The binder covered a largely hydrophobic surface on a bacterial signal transduction histidine kinase-like protein: an exposed strand, the loops at its ends and the helices on either side. Every structure and binding outcome here was computed from a modeled interface, not measured.

Target sequence: METCPWVVNPHHAAARSRRPRILAADDDPDMRHILLAWLSPRHEIHVLADGEALLDAATEELPDLAIVDVHMPGADGWRVLSELRLRAGPRRMRVLILSGSVDDLEFLAHEDSGADGFLMKPVTRETLLRHVDSLLS

Starting minibinder: MREFVRLNSKQLGNDADAIMNNVRAYLRQRPGGASEEDIREIVRLLREAGQEEAARQAEALLQ

Here is the predicted structure of the unmutated complex.
């Protein structure tokens, strides 16, 4: 098997101290752009347009943190959370809910949601990053 | 309002910035807009929950 001799840089030793992996799902392309821009400097982030895509990506490789908008088309956010928890099993994975509606609070109050954090939109960059770092620590 | 504060205190712990992020969104979504009475009640509830820094920030909204 041939590998390109130039592909692996020894300075990628920092890449060996694995950056936290984040999967985020939001159907709003502006929100996806914001999440990518804010989180990519310090995280391996993949931003997806719906919950089914998030579940597919998590099946390939479980993230350290999932950021989920519960009001996405396709799979409802409750089902996405339940499936993520089931697939993670005993493995460590955190879940942050991002929501634009106070009505989602009733959703969280009625169920063992499996969420580790909850932020309402709009959020500032500082608030999001601080809370993400808290969840990953 | 009471359930809102309880949930945020449980989920966000001592992260006053995150709690206030959610408090501001909650007040914005109040039918007819947030009243001074709404803000005072949320300050009281935050203090009952032991969220003193968030309570101080919420009280500043009355200024």
């Amino acid at each position: 098997m041939e590998t390109c001799p130039w592909v692996v840089n020894p300075h990628h030793a920092a890449a060996r101290s694995r950056r936290p992996r984040i999967l985020a799902a939001d159907d709003d392309p502006d929100m996806r752009h914001i999440l990518l821009a804010w989180l990519s400097p310090r995280h391996e982030i993949h931003v997806l347009a719906d919950g089914e895509a998030l579940l597919d990506a998590a099946t390939e490789e479980l993230p350290d943190l999932a950021i989920v908008d519960v009001h996405m088309p396709g799979a409802d956010g409750w089902r996405v959370l339940s499936e993520l928890r089931l697939r993670a099993g005993p493995r460590r994975m955190r879940v942050l809910i991002l929501s634009g509606s106070v009505d989602d609070l009733e959703f969280l109050a009625h169920e063992d949601s499996g969420a580790d954090g909850f932020l309402m939109k709009p959020v500032t960059r500082e608030t999001l990053l601080r809370h993400v770092d808290s969840l990953l620590s | 309002m009471r359930e809102f504060v309880r949930l945020n205190s449980k989920q966000l712990g001592n992260d006053a910035d995150a709690i206030m992020n959610n408090v501001r969104a909650y007040l914005r979504q109040r039918p007819g807009g947030a009243s001074e009475e709404d803000i005072r009640e949320i300050v009281r509830l935050l203090r009952e929950a032991g969220q003193e820094e968030a309570a101080r920030q919420a009280e500043a909204l009355l200024q």

At the start, the binder's first helix lay against target L105 and L108, while its second ran past target F118 to M120 and reached V102. Each step altered the best design so far, called the parent sequence. Changes always refer to binder residues.

## Step 1: Q11->F and L12->S

In the first helix, Q11 only grazed target A115, D116 and G117, while L12 rested on target H131. Model output for the pair showed greatly improved binding, and this became the parent sequence. F11 packed against target L105, L108, A115, G117 and F118. S12 made little contact, and binder A18 now met H131. The aromatic ring plausibly filled a hydrophobic patch that suited glutamine poorly, though this step could not separate the changes.

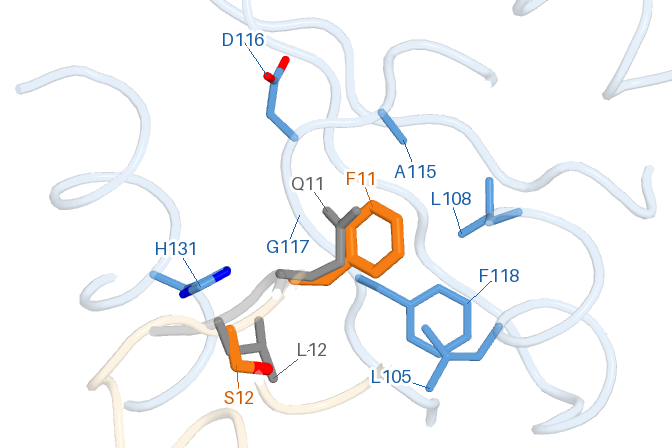
Q11->F and L12->S near target L105, L108, F118 and H131, with old side chains gray, new ones orange and target residues blue. These views use one predicted model apiece and draw its polar contacts as dashes; the discussion ignores those that don't recur across predictions.

## Step 2: S12->P

S12 lightly brushed target F118 and H131. Per the model, proline here probably lowered affinity. P12 only skimmed target D116. Binder G13 and N14 gained hydrogen bonds, but binder D15 lost its bond to target H131. Proline restricts the backbone and lacks an amide hydrogen, so it may have distorted the end of the helix.

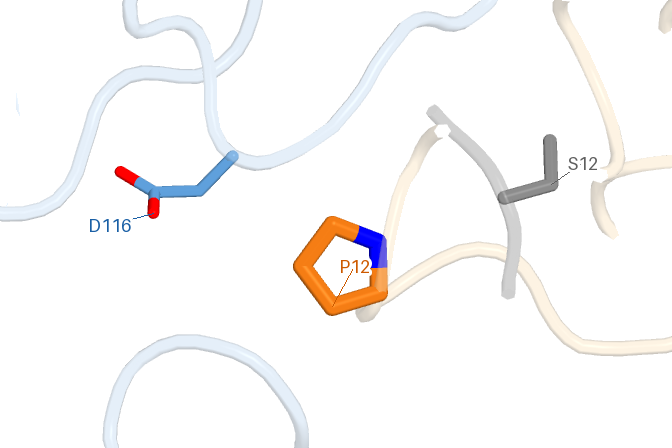
S12->P near target D116, with the old binder overlaid on the new pose.

## Step 3: A18->S and A25->M

These second-helix alanines sat against target H131 and M120, respectively. What the pair did to predicted binding was weaken it sharply. S18 hydrogen-bonded to H131 and M25 reached target P122 as well as M120, but binder D15 lost its bond to H131 and binder Q29 stopped packing on target V102. Either polarity at 18 or bulk at 25 could have unsettled the helix.

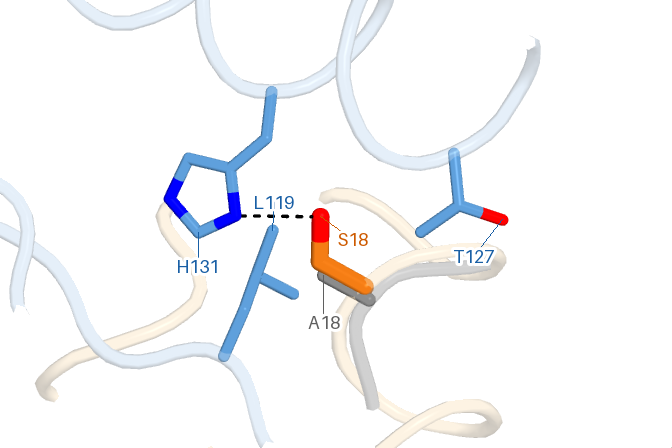
A18->S beside target L119, T127 and H131.

## Step 4: D15->T and N21->K

D15, in the loop between the helices, hydrogen-bonded to target H131. N21 bonded to the backbone of target M120 and leaned on T127. The model returned severely impaired binding, with no reliable placement of the binder. Lysine probably could not reproduce the short amide's fit against the strand, although losing D15 may also have mattered.

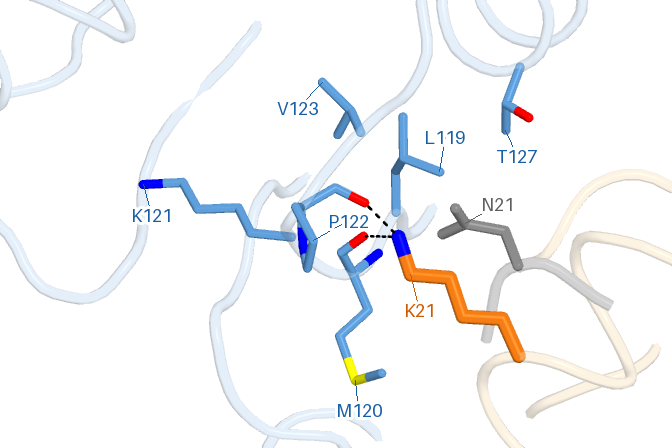
N21->K beside target L119, M120, P122 and T127.

## Step 5: A18->I

A18 offered only a methyl group to target H131. According to the model, isoleucine probably boosted affinity, and it entered the parent sequence. I18 also packed on H131, while binder D15 traded its hydrogen bond there for a salt bridge with target R130. A larger nonpolar side chain likely covered the histidine ring more fully.

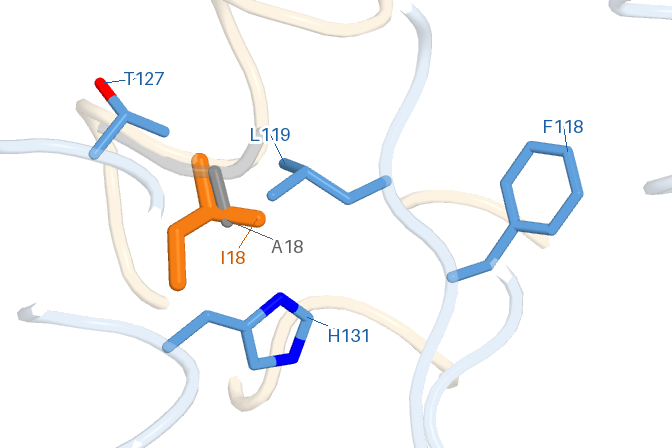
A18->I among target F118, L119, T127 and H131.

## Step 6: S12->F and D17->N

S12 had no lasting contact with the target. D17 packed and formed a salt bridge with target R130, but also sat near the like-charged target E126. The predicted effect was to weaken binding greatly, and the model could not settle on a pose. Neutralizing D17 removed an attraction along with a repulsion, and phenylalanine may have crowded the end of the first helix.

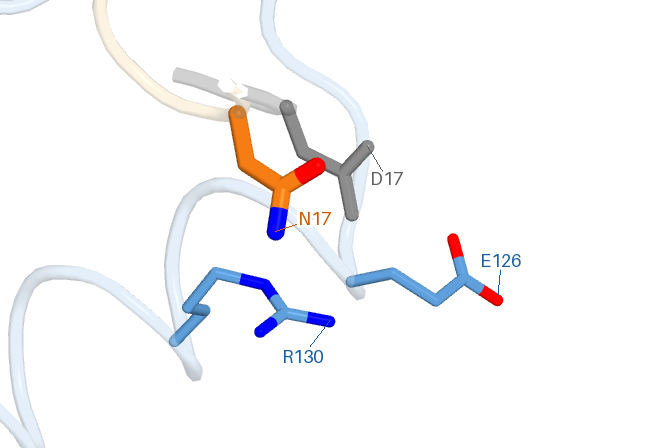
D17->N beside target E126 and R130.

## Step 7: F11->A

F11 lay against target L108, A115, G117 and F118, and its backbone bonded to target H131. Model output for alanine showed heavily impaired binding. A11 touched only G117, and a new contact between binder L7 and target L108 did not compensate. This single change supported reading the ring as a hydrophobic anchor.

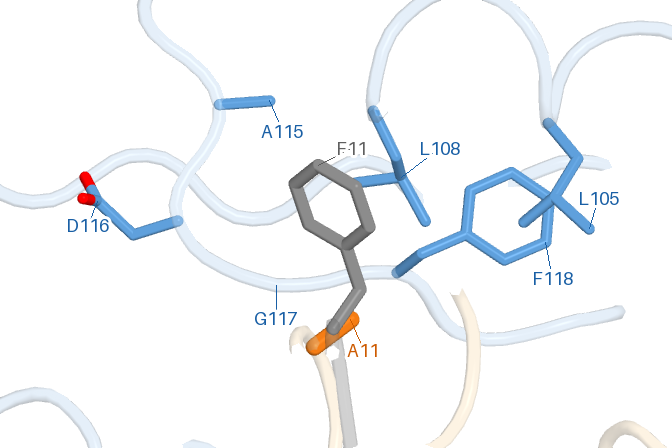
F11->A among target L105, L108, A115, G117 and F118.

## Step 8: F4->K and L7->A

On the first helix, F4 covered target V102 and L105, and L7 met target L105, E106 and A109. Per the model, the pair probably lowered affinity a great deal. Neither new residue kept a stable contact, and the binder adopted a different pose. Losing both hydrophobic side chains likely released this helix from the target.

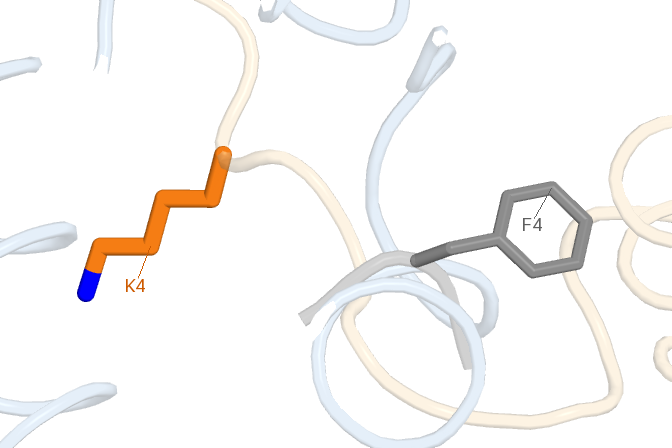
F4->K, with the old binder overlaid on the new pose and no target residue near enough to draw.

## Step 9: F11->V and D17->N

F11 spanned the patch from target L108 to F118, and D17 paired with target R130. What these changes did to computed binding was weaken it. V11 touched only F118. N17 still packed on R130 and hydrogen-bonded to target T127, but the salt bridge was gone. Valine, like alanine, seemed too small for the patch, though D17->N may have shared the cost.

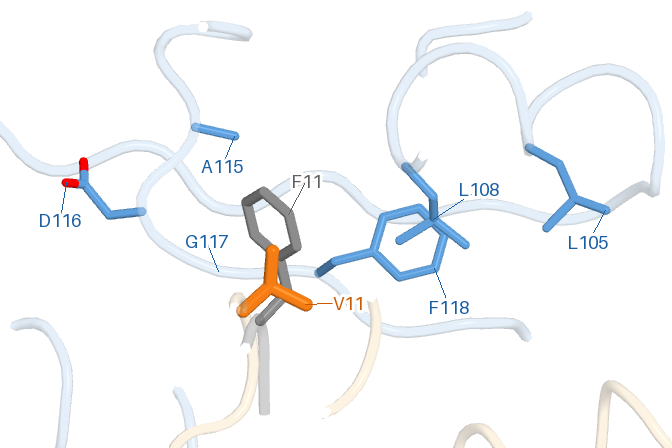
F11->V among target L105, L108, A115, G117 and F118.

## Step 10: E3->D

E3, near the binder's N-terminus, made only glancing contact with target A109. The model reported essentially unaltered binding, and the parent sequence stayed as it was. D3 found no consistent partner. Shortening an acidic side chain that was hardly engaged presumably changed little.

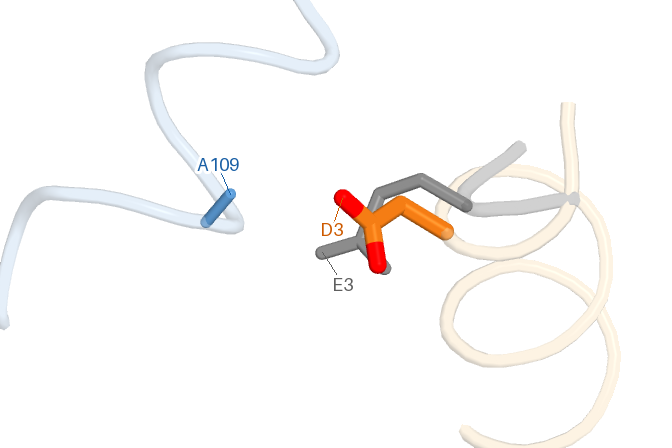
E3->D near target A109.

## Step 11: I18->N and N21->M

I18 rested on target H131, while N21 packed on target L119 and T127 and bonded to the M120 backbone. By the model's estimate, the pair probably cut affinity drastically. No trustworthy complex emerged. A nonpolar contact had become polar and a hydrogen-bonding amide had become nonpolar, and either mismatch could have been responsible.

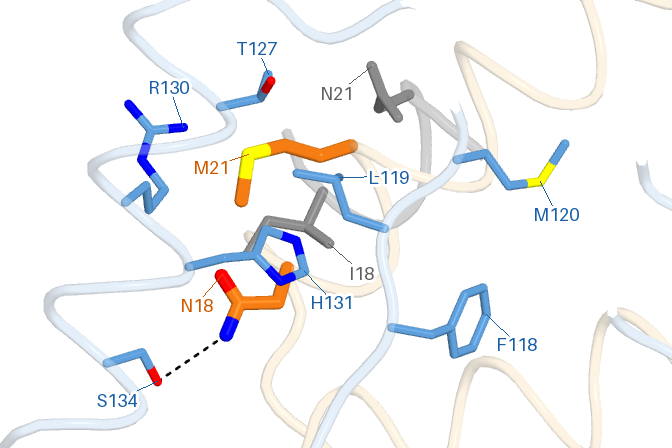
I18->N and N21->M near target L119, M120, T127 and H131.

## Step 12: N22->K and A25->N

N22 hydrogen-bonded to the backbone of target F118 and M120, and both N22 and A25 packed on M120. The computed effect was to weaken binding severely, leaving the binder's position uncertain. An asparagine amide can both donate and accept hydrogen bonds along a strand edge, whereas lysine's amine only donates. N25 may also have been too large or polar beside M120.

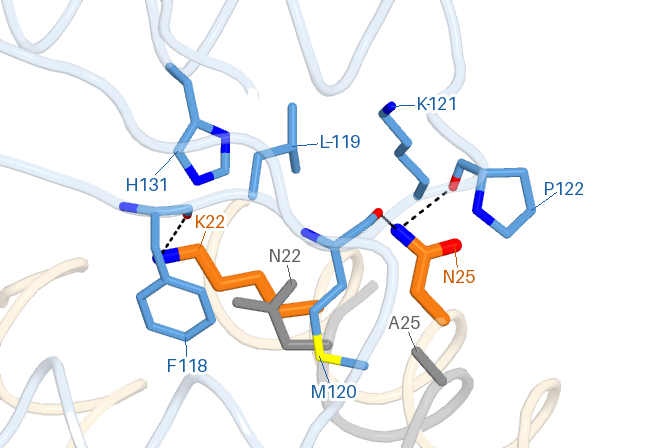
N22->K and A25->N near target F118, M120 and P122.

## Step 13: I18->W

I18 made a nonpolar contact with target H131. Model output for tryptophan showed strongly impaired binding. W18 both packed on H131 and hydrogen-bonded to it, while binder D17 lost its packing on target R130. The contacts alone did not explain so large a drop, but the indole may have been too bulky for a space that suited isoleucine.

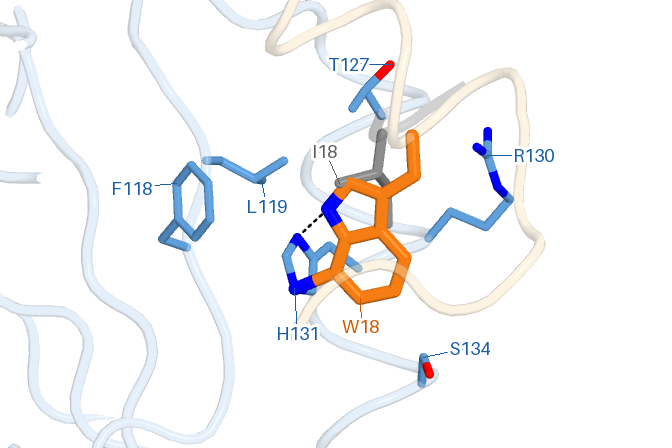
I18->W among target F118, L119, T127, R130 and H131.

## Step 14: N21->V and Q29->R

Both original amides bonded to target backbone, N21 at M120 and Q29 at G100 and V102. Per the model, replacing them probably reduced affinity steeply, and no dependable pose was found. Valine's side chain cannot hydrogen-bond, and arginine is longer than glutamine and only donates, so the second helix may have lost its hold in both places.

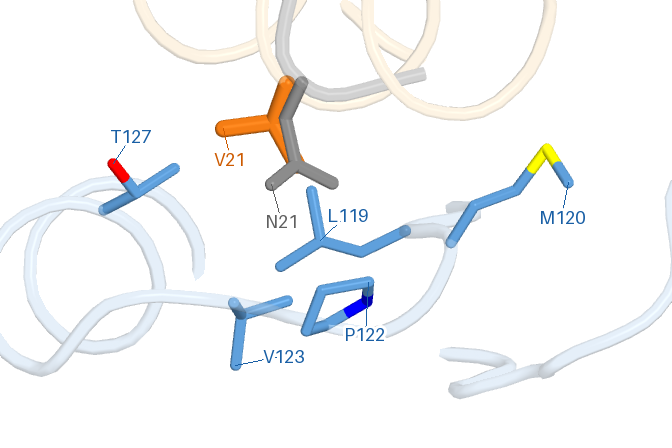
N21->V beside target L119, M120, V123 and T127.

## Step 15: A25->W

A25 sat directly against target M120. What tryptophan did to predicted binding was weaken it greatly, with no convincing docked arrangement. The helix probably passed too close to the target to admit a large ring. That reading also fit the earlier methionine and asparagine variants, although each had come with another change.

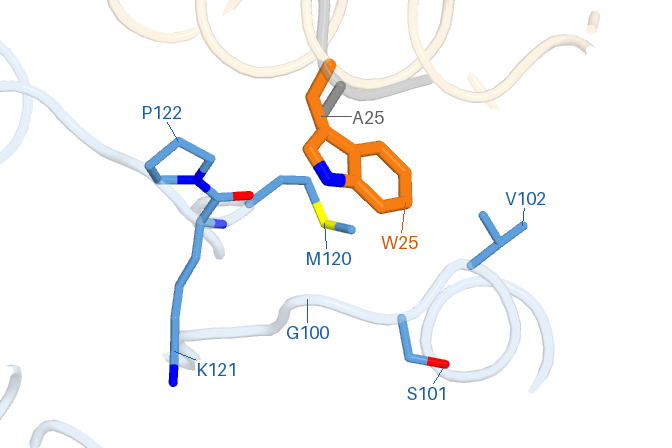
A25->W near target G100, V102, M120 and P122.

## Step 16: N21->L

N21 combined packing on target L119 and T127 with its bond to the M120 backbone. The model gave markedly impaired binding for leucine, a large drop. L21 kept only the T127 contact, and binder E3 picked up target A109. Because leucine is close to asparagine in size, this pointed to the amide's hydrogen bond as important, consistent with the lysine, methionine and valine variants.

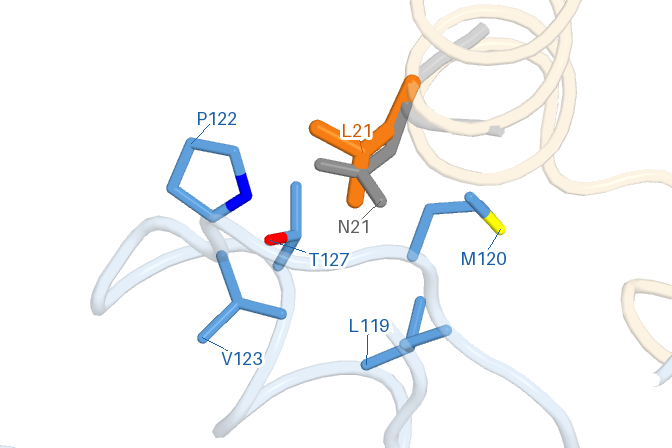
N21->L beside target L119, M120, V123 and T127.

## Step 17: E3->R and D17->E

E3 scarcely reached target A109, and D17 formed its salt bridge with target R130 close to target E126. In the model, the pair probably raised affinity, and both changes joined the parent sequence. R3 hydrogen-bonded to target H110. E17 packed on R130 with neither the salt bridge nor the close approach to E126. The gain may have come from arginine's reach, reduced repulsion or both.

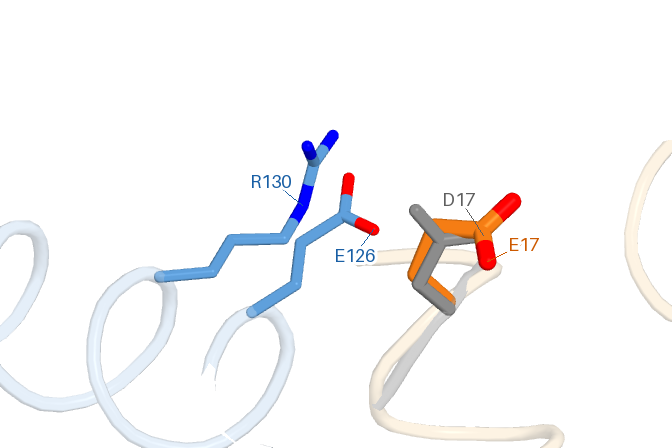
D17->E beside target E126 and R130.

## Step 18: L7->S

L7 packed against target L105 and A109. The predicted effect of serine was to weaken binding drastically, and the model could not place the binder with confidence. A small polar side chain probably left that hydrophobic surface uncovered, in line with the earlier pair that included L7->A.

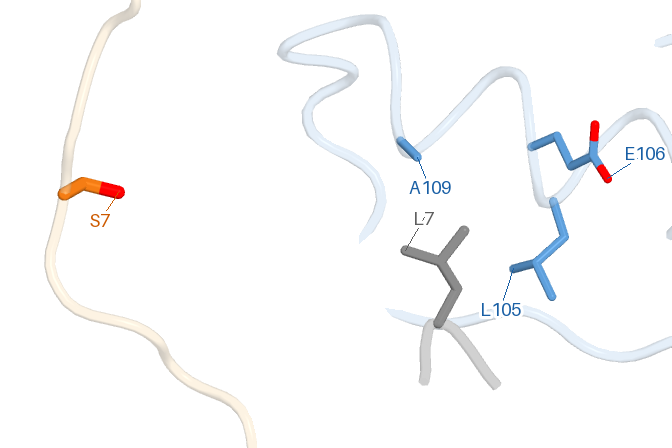
L7->S near target L105, E106 and A109, with the variant overlaid on the earlier design's pose.

## What this target wanted from a binder

The best design came from step 17 and carried E3->R, Q11->F, L12->S, D17->E and A18->I. Its interface was modeled confidently, and its predicted binding was far better than the start's.

Final sequence: MRRFVRLNSKFSGNDAEIIMNNVRAYLRQRPGGASEEDIREIVRLLREAGQEEAARQAEALLQ

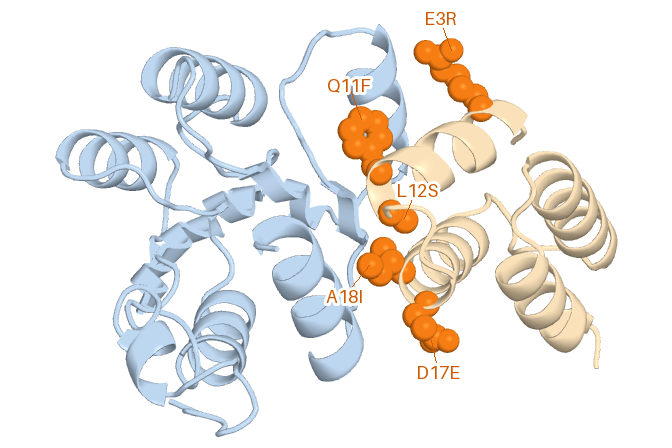
The final complex, with the target pale blue, the binder pale orange and side chains that differ from the start as orange spheres.

On the first helix, the predictions favored sizable hydrophobic side chains: F11 on target L108, A115, G117 and F118, and L7 on target L105 and A109. F4 covered target V102 and L105, though it was never changed alone.

On the second helix, they favored amides that could bond to exposed target backbone: N21 to M120, N22 to F118 and M120, and Q29 to G100 and V102. Only N21 was tested singly. Size mattered too, with a medium nonpolar residue preferred at 18 against target H131, and alanine at 25 against target M120.

At the rim, the favored design placed R3 by target H110, and D15 and E17 by target R130, though their separate contributions were unresolved.

The predictions argued against shrinking 7 or 11, proline at 12, tryptophan at 18 or 25, and replacing the amide at 21. A new hydrogen bond did not by itself raise predicted affinity when the rest of the fit suffered.